Designing a nanobody against a gammaproteobacterial antirepressor

The target is an antirepressor from Gammaproteobacteria, possibly just one domain of it. Its binding site combines a helical surface with neighbouring loops, one of them rich in glycine.

Target sequence: MNIVIQKAITIVGSQKELARKVGVNQSAVSKWLCGGGIRSQYIPALVDATDGKVTTEEILGSLVSVDTQNPNECAA

Starting nanobody (VHH), 120 residues: QWQLVESGGGLVQAGGSLRLSCTASGFTFYDRLSGWYRQTAGNEREWVALIFDTGILQYADSVKGRFTISRDNAKNTVYLQMNSLKPEDTAVYYCTAYEEDDYGPLIQYWGQGTPVTVSS

Backbone model:
Amino acid sequence: MNIVIQKAITIVGSQKELARKVGVNQSAVSKWLCGGGIRSQYIPALVDATDGKVTTEEILGSLVSVDTQNPNECAA
Amino acid sequence: QWQLVESGGGLVQAGGSLRLSCTASGFTFYDRLSGWYRQTAGNEREWVALIFDTGILQYADSVKGRFTISRDNAKNTVYLQMNSLKPEDTAVYYCTAYEEDDYGPLIQYWGQGTPVTVSS
């Protein structure tokens, strides 16, 4: 589970609402949460959707550094 | 096969300005996330500024309003214009670029760094 994306979902209220704010379908948010990676083009929209409470540095840190999650443990 | 070369660092008095340059070879800046980090002695590298492939710019709060990142695609060069410099901006400044796969940023590449000293 990507804990930075979980933080974003918690701030916005739901996976559906985060998907709406970013301009993606909910399945994309579910994949991000499961550690499926995040295309860099969506990073600014994630920051904006959370009013800057989730930062670019947090998102990049979840992608390029430490092992973020086991994909087999993700919730739908 | 890729290379990042920074330049423009040096000694400057507080309130002064510097312009850092980073030229890439073996890959292009226009289609990737790139930017600048800095590192003070005994600390981890910290984010300064990023430019996205879309042209969107982002800055750390500590440099907002003072630093400007830009990109010249024809020269394959990214710049950091640093104005109103403070002694706390003293650091080694690193150019960086990201290699993405279908799932987003995967590998982060670094230049050798260019030292900046801001005297009071």
């Amino acid at each position: 589970m990507n804990i930075v994306i979980q933080k974003a979902i918690t701030i916005v209220g739901s996976q559906k609402e985060l998907a709406r704010k970013v301009g993606v379908n909910q399945s994309a948010v579910s994949k991000w949460l499961c550690g499926g990676g995040i295309r860099s083009q969506y990073i600014p929209a994630l920051v904006d959707a959370t009013d800057g409470k989730v930062t670019t540095e947090e998102i990049l840190g979840s992608l390029v550094s430490v092992d973020t999650q086991n994909p087999n443990e993700c919730a739908a | 096969q890729w290379q990042l070369v920074e330049s423009g660092g040096g000694l400057v008095q507080a309130g002064g300005s510097l312009r850092l340059s980073c030229t890439a070879s073996g890959f292009t800046f226009y289609d990737r996330l790139s930017g600048w980090y800095r590192q003070t002695a005994g600390n981890e590298r910290e984010w300064v500024a990023l430019i996205f492939d879309t042209g969107i710019l982002q800055y750390a709060d500590s440099v907002k309003g003072r630093f400007t990142i830009s990109r010249d695609n024809a020269k394959n060069t990214v710049y950091l214009q640093m104005n109103s410099l403070k002694p706390e901006d003293t650091a080694v400044y690193y150019c960086t670029a990201y290699e993405e796969d279908d799932y987003g940023p995967l590998i982060q590449y670094w230049g050798q760094g260019t030292p900046v000293t801001v005297s009071s």

All structures here are computed, and each statement about binding is a prediction from a modelled interface, not a measurement. Residues are numbered sequentially along each chain, not by an antibody scheme.

At the start, the binder's Leu33, Tyr98 and Pro105 gather around target Leu60, while its Phe52 and Ile56 cover target Pro44. Binder Glu100 forms a salt bridge with target Arg39 and hydrogen bonds with target Ser40. Each candidate is built from and compared with the template, meaning the best design so far. Substitutions are always in the binder.

1. Q: What does Tyr98Phe do in CDR3? A: Predicted affinity holds steady. Either ring rests against target Leu60 and Val64, which suggests that the tyrosine hydroxyl adds little on this nonpolar patch. The starting design remains the template.

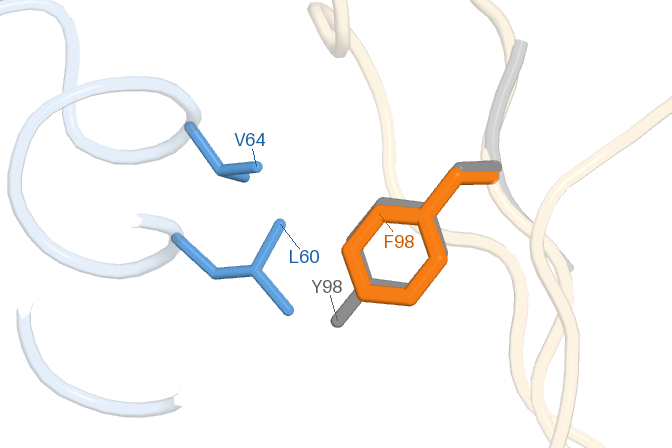
Tyr98Phe beside target Leu60 and Val64, with the old side chain gray, the new one orange and target residues blue. The close-ups each come from a single predicted structure, whose polar contacts are dashed; only those that persist from model to model count as bonds in the text.

2. Q: How does Phe52Arg/Glu100Asp fare? A: Predicted affinity falls sharply, and the pair is dropped. In the template, CDR2's Phe52 lies against target Ser40, Ile43 and Pro44. The candidate cannot be placed reliably, so its contacts are unknown. Putting a charge on that largely nonpolar surface could be costly, as could shortening the acid that reaches target Arg39 and Ser40.

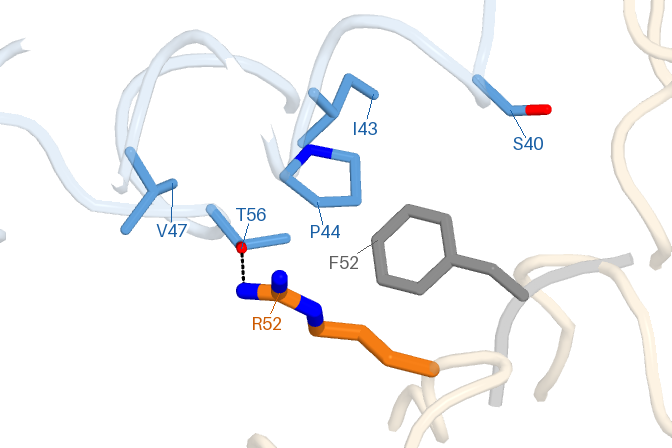
Phe52Arg with target Ser40, Ile43, Pro44, Val47 and Thr56.

3. Q: What follows from Tyr103Glu/Ile107Trp in CDR3? A: Expected binding is about the same, so the template stands. Position 103 trades contact with target Gly36 for a salt bridge to target Lys31, keeping its backbone hydrogen bond to target Ile38. Trp107, like isoleucine, only grazes target Val64. Binder Glu100 loses its salt bridge and binder Pro105 leaves target Leu60, perhaps offsetting the new charge pair.

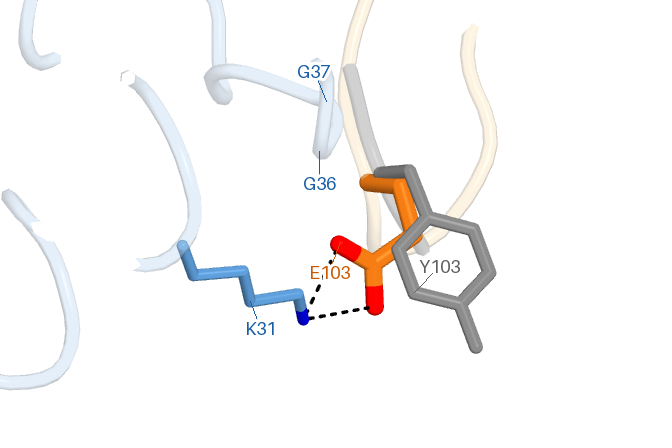
Tyr103Glu with target Lys31, Gly36 and Gly37.

4. Q: What is the effect of Asp53Leu/Pro105Val? A: The pair is expected to hurt binding and is not kept. Asp53 in CDR2 hardly meets target Ser40, whereas Pro105 in CDR3 sits against target Ser40, Leu60 and Leu63. No dependable binding geometry emerges for the candidate. Valine may fit that spot poorly, but the leucine could also be responsible.

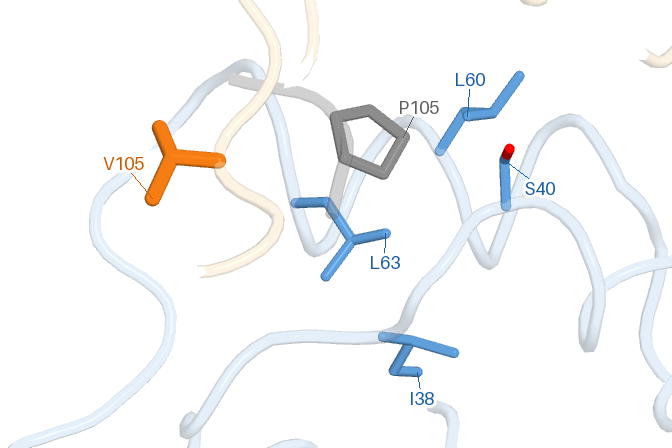
Pro105Val, overlaid on the template's pose, with target Ile38, Ser40, Leu60 and Leu63.

5. Q: What about Pro105Ile/Ile107Asp? A: Predicted affinity falls, leaving the template in place. The pose is too uncertain to show new contacts. Isoleucine, like valine, branches close to the backbone and may be awkward at 105, while aspartate puts a charge near nonpolar target Val64. Neither effect is isolated.

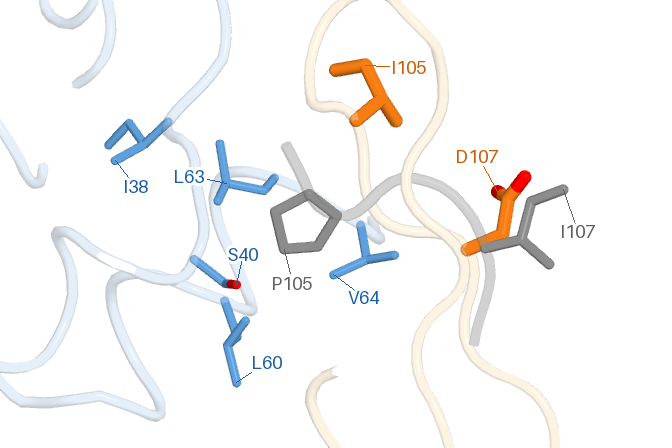
Pro105Ile/Ile107Asp, overlaid on the template's pose, with target Ile38, Ser40, Leu60, Leu63 and Val64.

6. Q: What does Ile107Leu do? A: It makes no appreciable difference to predicted affinity and is not adopted. Both isomers merely brush target Val64. Binder Glu100 loses its salt bridge to target Arg39, suggesting, as in candidate 3, that this bridge alone is not decisive.

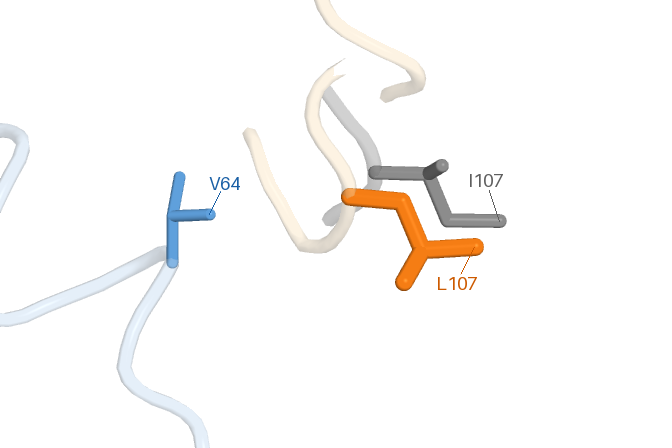
Ile107Leu beside target Val64.

7. Q: How does Leu33Gln/Phe52Leu fare? A: This pair is expected to hurt binding badly and is discarded. In the template, CDR1's Leu33 contacts target Ser40 and Leu60, and Phe52 covers target Ile43 and Pro44. The candidate has no trustworthy pose. Added polarity at 33, loss of the ring at 52, or both may spoil the fit against the helices.

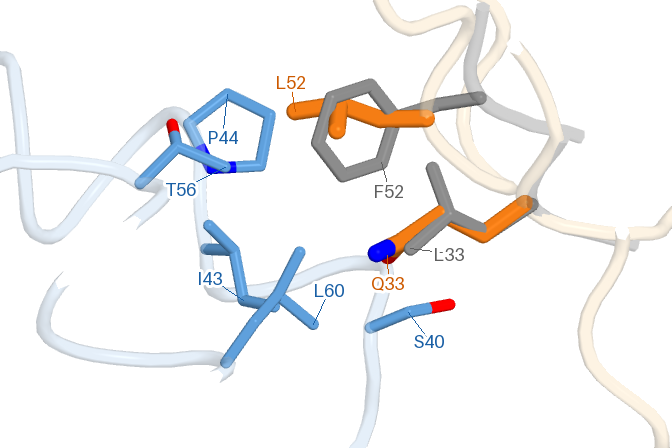
Leu33Gln/Phe52Leu, overlaid on the template's pose, with target Ser40, Ile43, Pro44, Thr56 and Leu60.

8. Q: What happens with Ile56Val in CDR2? A: Predicted affinity stays level, and isoleucine is retained. Valine is one carbon smaller yet still reaches target Pro44, apparently well enough. Binder Pro105 loses contact with target Leu60 at no evident cost.

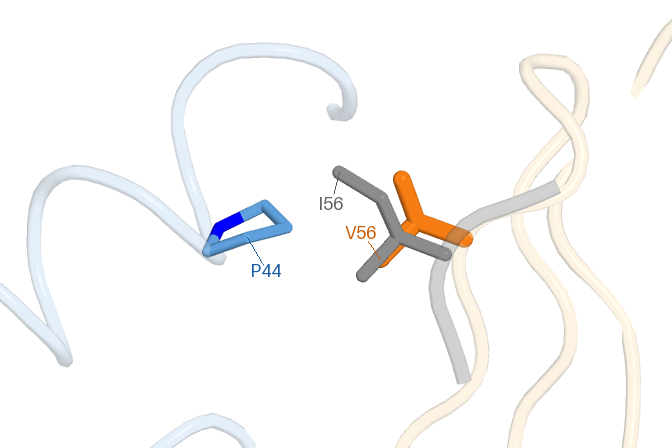
Ile56Val beside target Pro44.

9. Q: What follows from Asp102Glu in CDR3? A: The substitution is expected to be neutral, and the template is unchanged. Either acid only skims target Arg39, so the extra length brings no salt bridge. Binder Gln58 and Glu100 lose packing against target Thr56 and Ser40, respectively, but keep their hydrogen bonds.

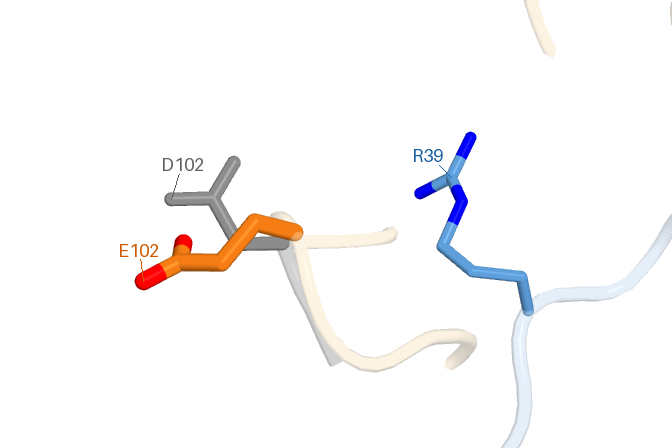
Asp102Glu beside target Arg39.

10. Q: What is the effect of Pro105Tyr/Leu106Tyr? A: Predicted affinity rises greatly, and this candidate becomes the template. Leu106 scarcely reaches target Val64, but Tyr106 takes over proline's place against target Ser40, Leu60 and Leu63 and contacts Val64 too. It hydrogen bonds to the backbone of target Ile38 and Ser40, while its own backbone pairs with target Leu63 and Ser65. Tyr105 lies on target Gly36, Gly37 and Leu63, hydrogen bonding to the backbone of target Gly35 and Gly37. Binder Gly104 now makes the backbone bond to target Ile38, and some packing shifts elsewhere. Tyrosine plausibly suits this site because its ring covers surface while its hydroxyl reaches exposed backbone, though neither substitution can be credited alone.

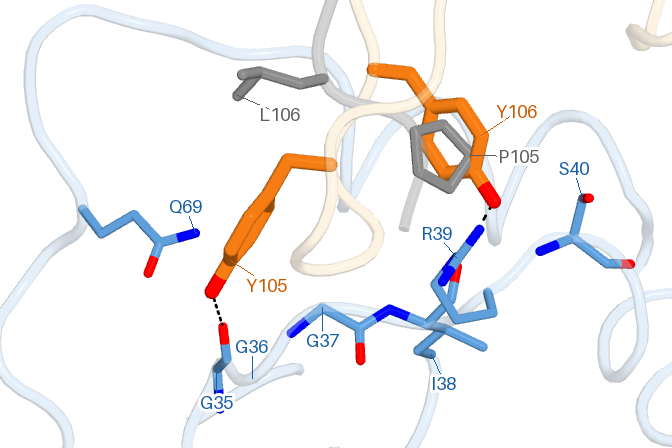
Pro105Tyr/Leu106Tyr with the target stretch from Gly35 to Ser40.

11. Q: What does Tyr103Asn/Gly104Ala do? A: Predicted affinity hardly moves, and neither substitution is carried forward. Position 103 stays at the margin. Ala104 keeps the backbone bond and adds packing on target Gly37, Ile38 and Arg39, while binder Asp101 gains a hydrogen bond to that arginine. These gains may be cancelled by binder Tyr106 losing its packing on target Ser40 and its bond to target Ser65.

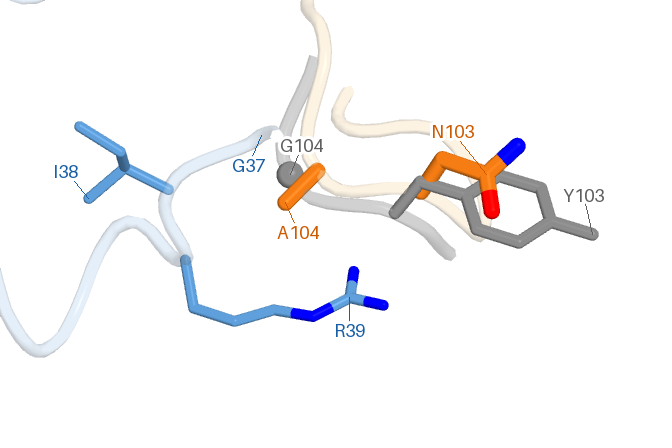
Tyr103Asn/Gly104Ala with target Gly37, Ile38 and Arg39.

12. Q: How does Tyr103Gln fare? A: No real change in binding is expected, so the template stands. Like tyrosine, glutamine makes only glancing contact with target Gly37, Ile38 and Arg39, and it also brushes target Lys31. This side chain seems to matter little.

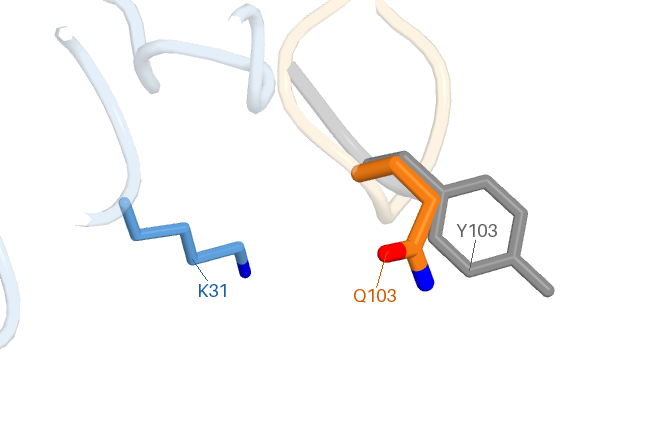
Tyr103Gln beside target Lys31.

13. Q: What happens with Glu100Asp alone? A: Predicted affinity falls steeply, and glutamate stays. Aspartate keeps the charge but barely reaches target Arg39, losing the salt bridge and the hydrogen bonds to target Ser40's side chain and backbone. Binder Tyr105 also loses its bond to target Gly37. Reach appears essential here, since charge alone does not suffice.

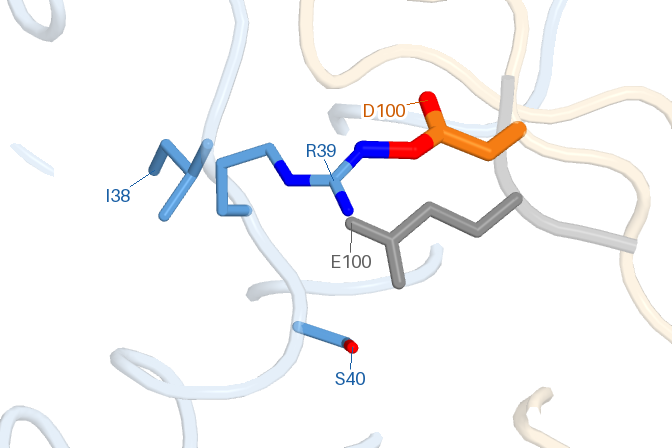
Glu100Asp with target Ile38, Arg39 and Ser40.

14. Q: What about Glu100Tyr? A: It is expected to hurt binding severely and is rejected. The candidate cannot be positioned with confidence. A bulky, neutral ring probably cannot reproduce the carboxylate's bonds to target Arg39 and Ser40.

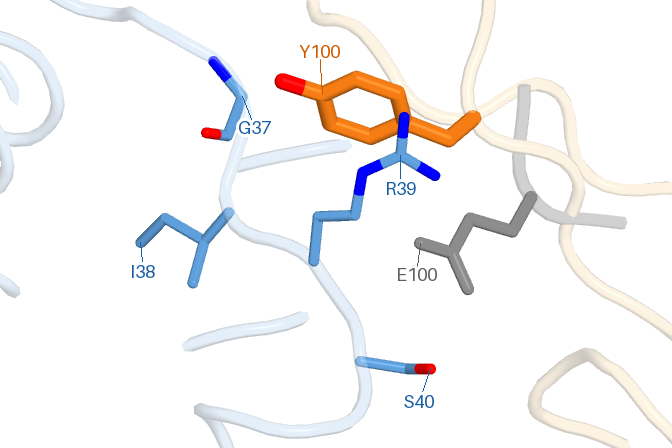
Glu100Tyr with target Gly37, Ile38, Arg39 and Ser40.

15. Q: What follows from Asp102Trp? A: Predicted affinity falls, so aspartate remains. Both residues only graze target Arg39, and the local contacts do not explain the result. The cost may be indirect, since framework Trp47 leaves target Glu57 and binder Tyr105 loses its bond to target Gly37.

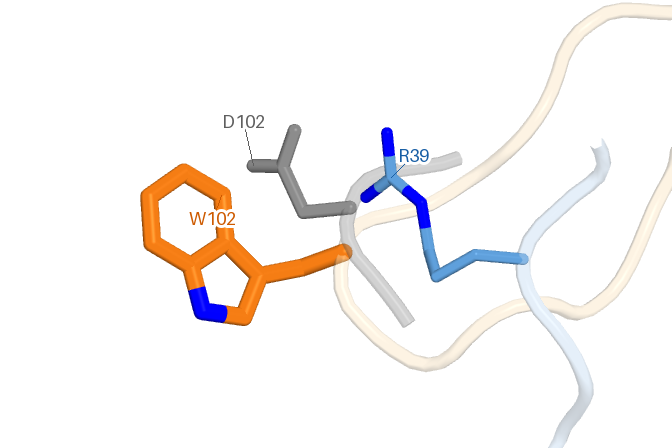
Asp102Trp beside target Arg39.

16. Q: What does Gly104Asp do? A: This substitution is expected to hurt binding and is set aside. Asp104 keeps the backbone bond to target Ile38, packs against that loop and gains a salt bridge to target Arg39. However, binder Glu100 loses its own bridge and its hydrogen bonds to target Ser40. The new acid seems to displace a more valuable one.

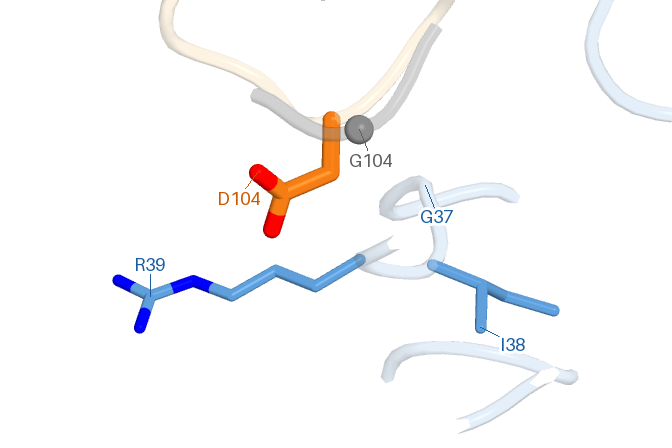
Gly104Asp with target Gly37, Ile38 and Arg39.

17. Q: How does Tyr98Trp fare? A: It is expected to help binding and joins the template. Both rings rest on target Leu60, but the larger indole may cover it better. Binder Tyr105 and Ile107 gain contact with target Ser65 while binder Tyr106 leaves target Val64, so a resettling of CDR3 may also contribute.

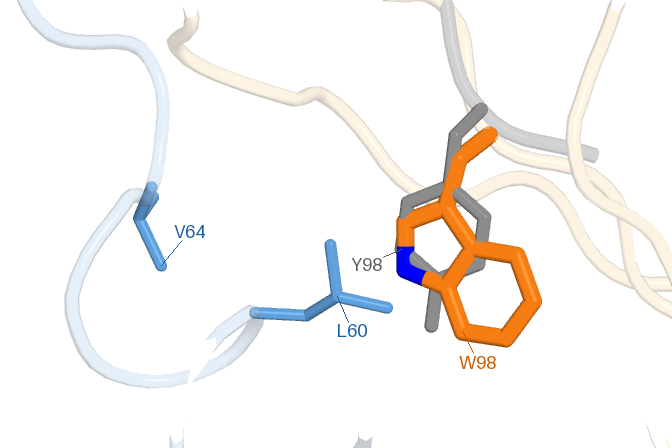
Tyr98Trp beside target Leu60 and Val64.

18. Q: What is the effect of Trp98Phe/Tyr106Leu? A: Predicted affinity falls a long way, and the template is retained. Phe98 still meets target Leu60. Leu106 contacts target Leu63 and Val64 but lacks tyrosine's hydrogen bonds and its packing on target Ser40 and Leu60. Those losses are a plausible cause, though the smaller ring at 98 may share the blame.

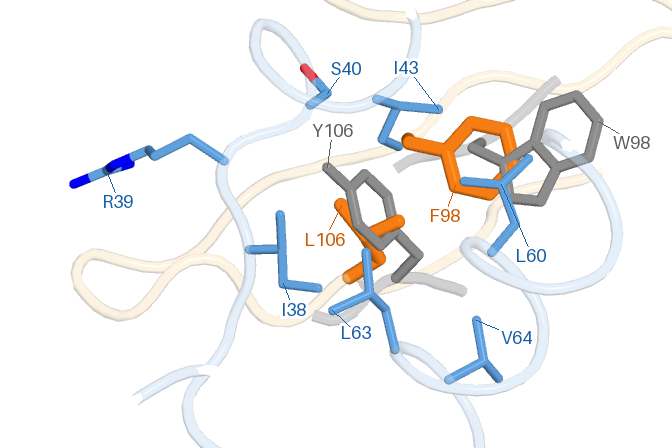
Trp98Phe/Tyr106Leu with target residues including Ile38, Ser40, Leu60, Leu63 and Val64.

The best design overall is candidate 17, carrying Tyr98Trp/Pro105Tyr/Leu106Tyr. Its predicted binding is far better than the starting design's, and its interface is modelled with confidence.

Final sequence: QWQLVESGGGLVQAGGSLRLSCTASGFTFYDRLSGWYRQTAGNEREWVALIFDTGILQYADSVKGRFTISRDNAKNTVYLQMNSLKPEDTAVYYCTAWEEDDYGYYIQYWGQGTPVTVSS

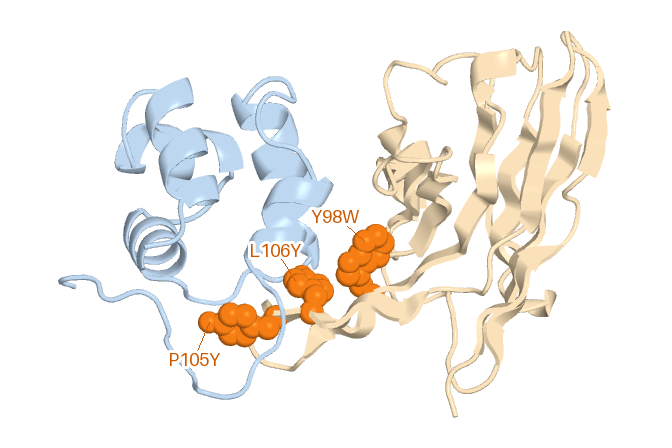
The final complex, with the target pale blue, the binder pale orange and the Tyr98Trp/Pro105Tyr/Leu106Tyr side chains as orange spheres.

The predictions favor a binder whose CDR3 combines aromatic packing with hydrogen bonds to the target's backbone. That means tyrosines at 105 and 106, spanning the target's glycine-rich loop and its Leu60/Leu63 patch, and tryptophan at 98 on target Leu60. Position 100 calls for glutamate, whose bonds to target Ser40 appear more important than its salt bridge. Nonpolar Leu33 and aromatic Phe52 seem worth keeping against the target's helices, although they are changed only in paired substitutions. Binder position 56 accepts valine, 103 accepts polar residues, and 107 accepts other hydrophobic ones. The predictions argue against aspartate or tyrosine at 100, a competing acid at 104 and tryptophan at 102, and, less certainly, against valine or isoleucine at 105 and leucine at 106.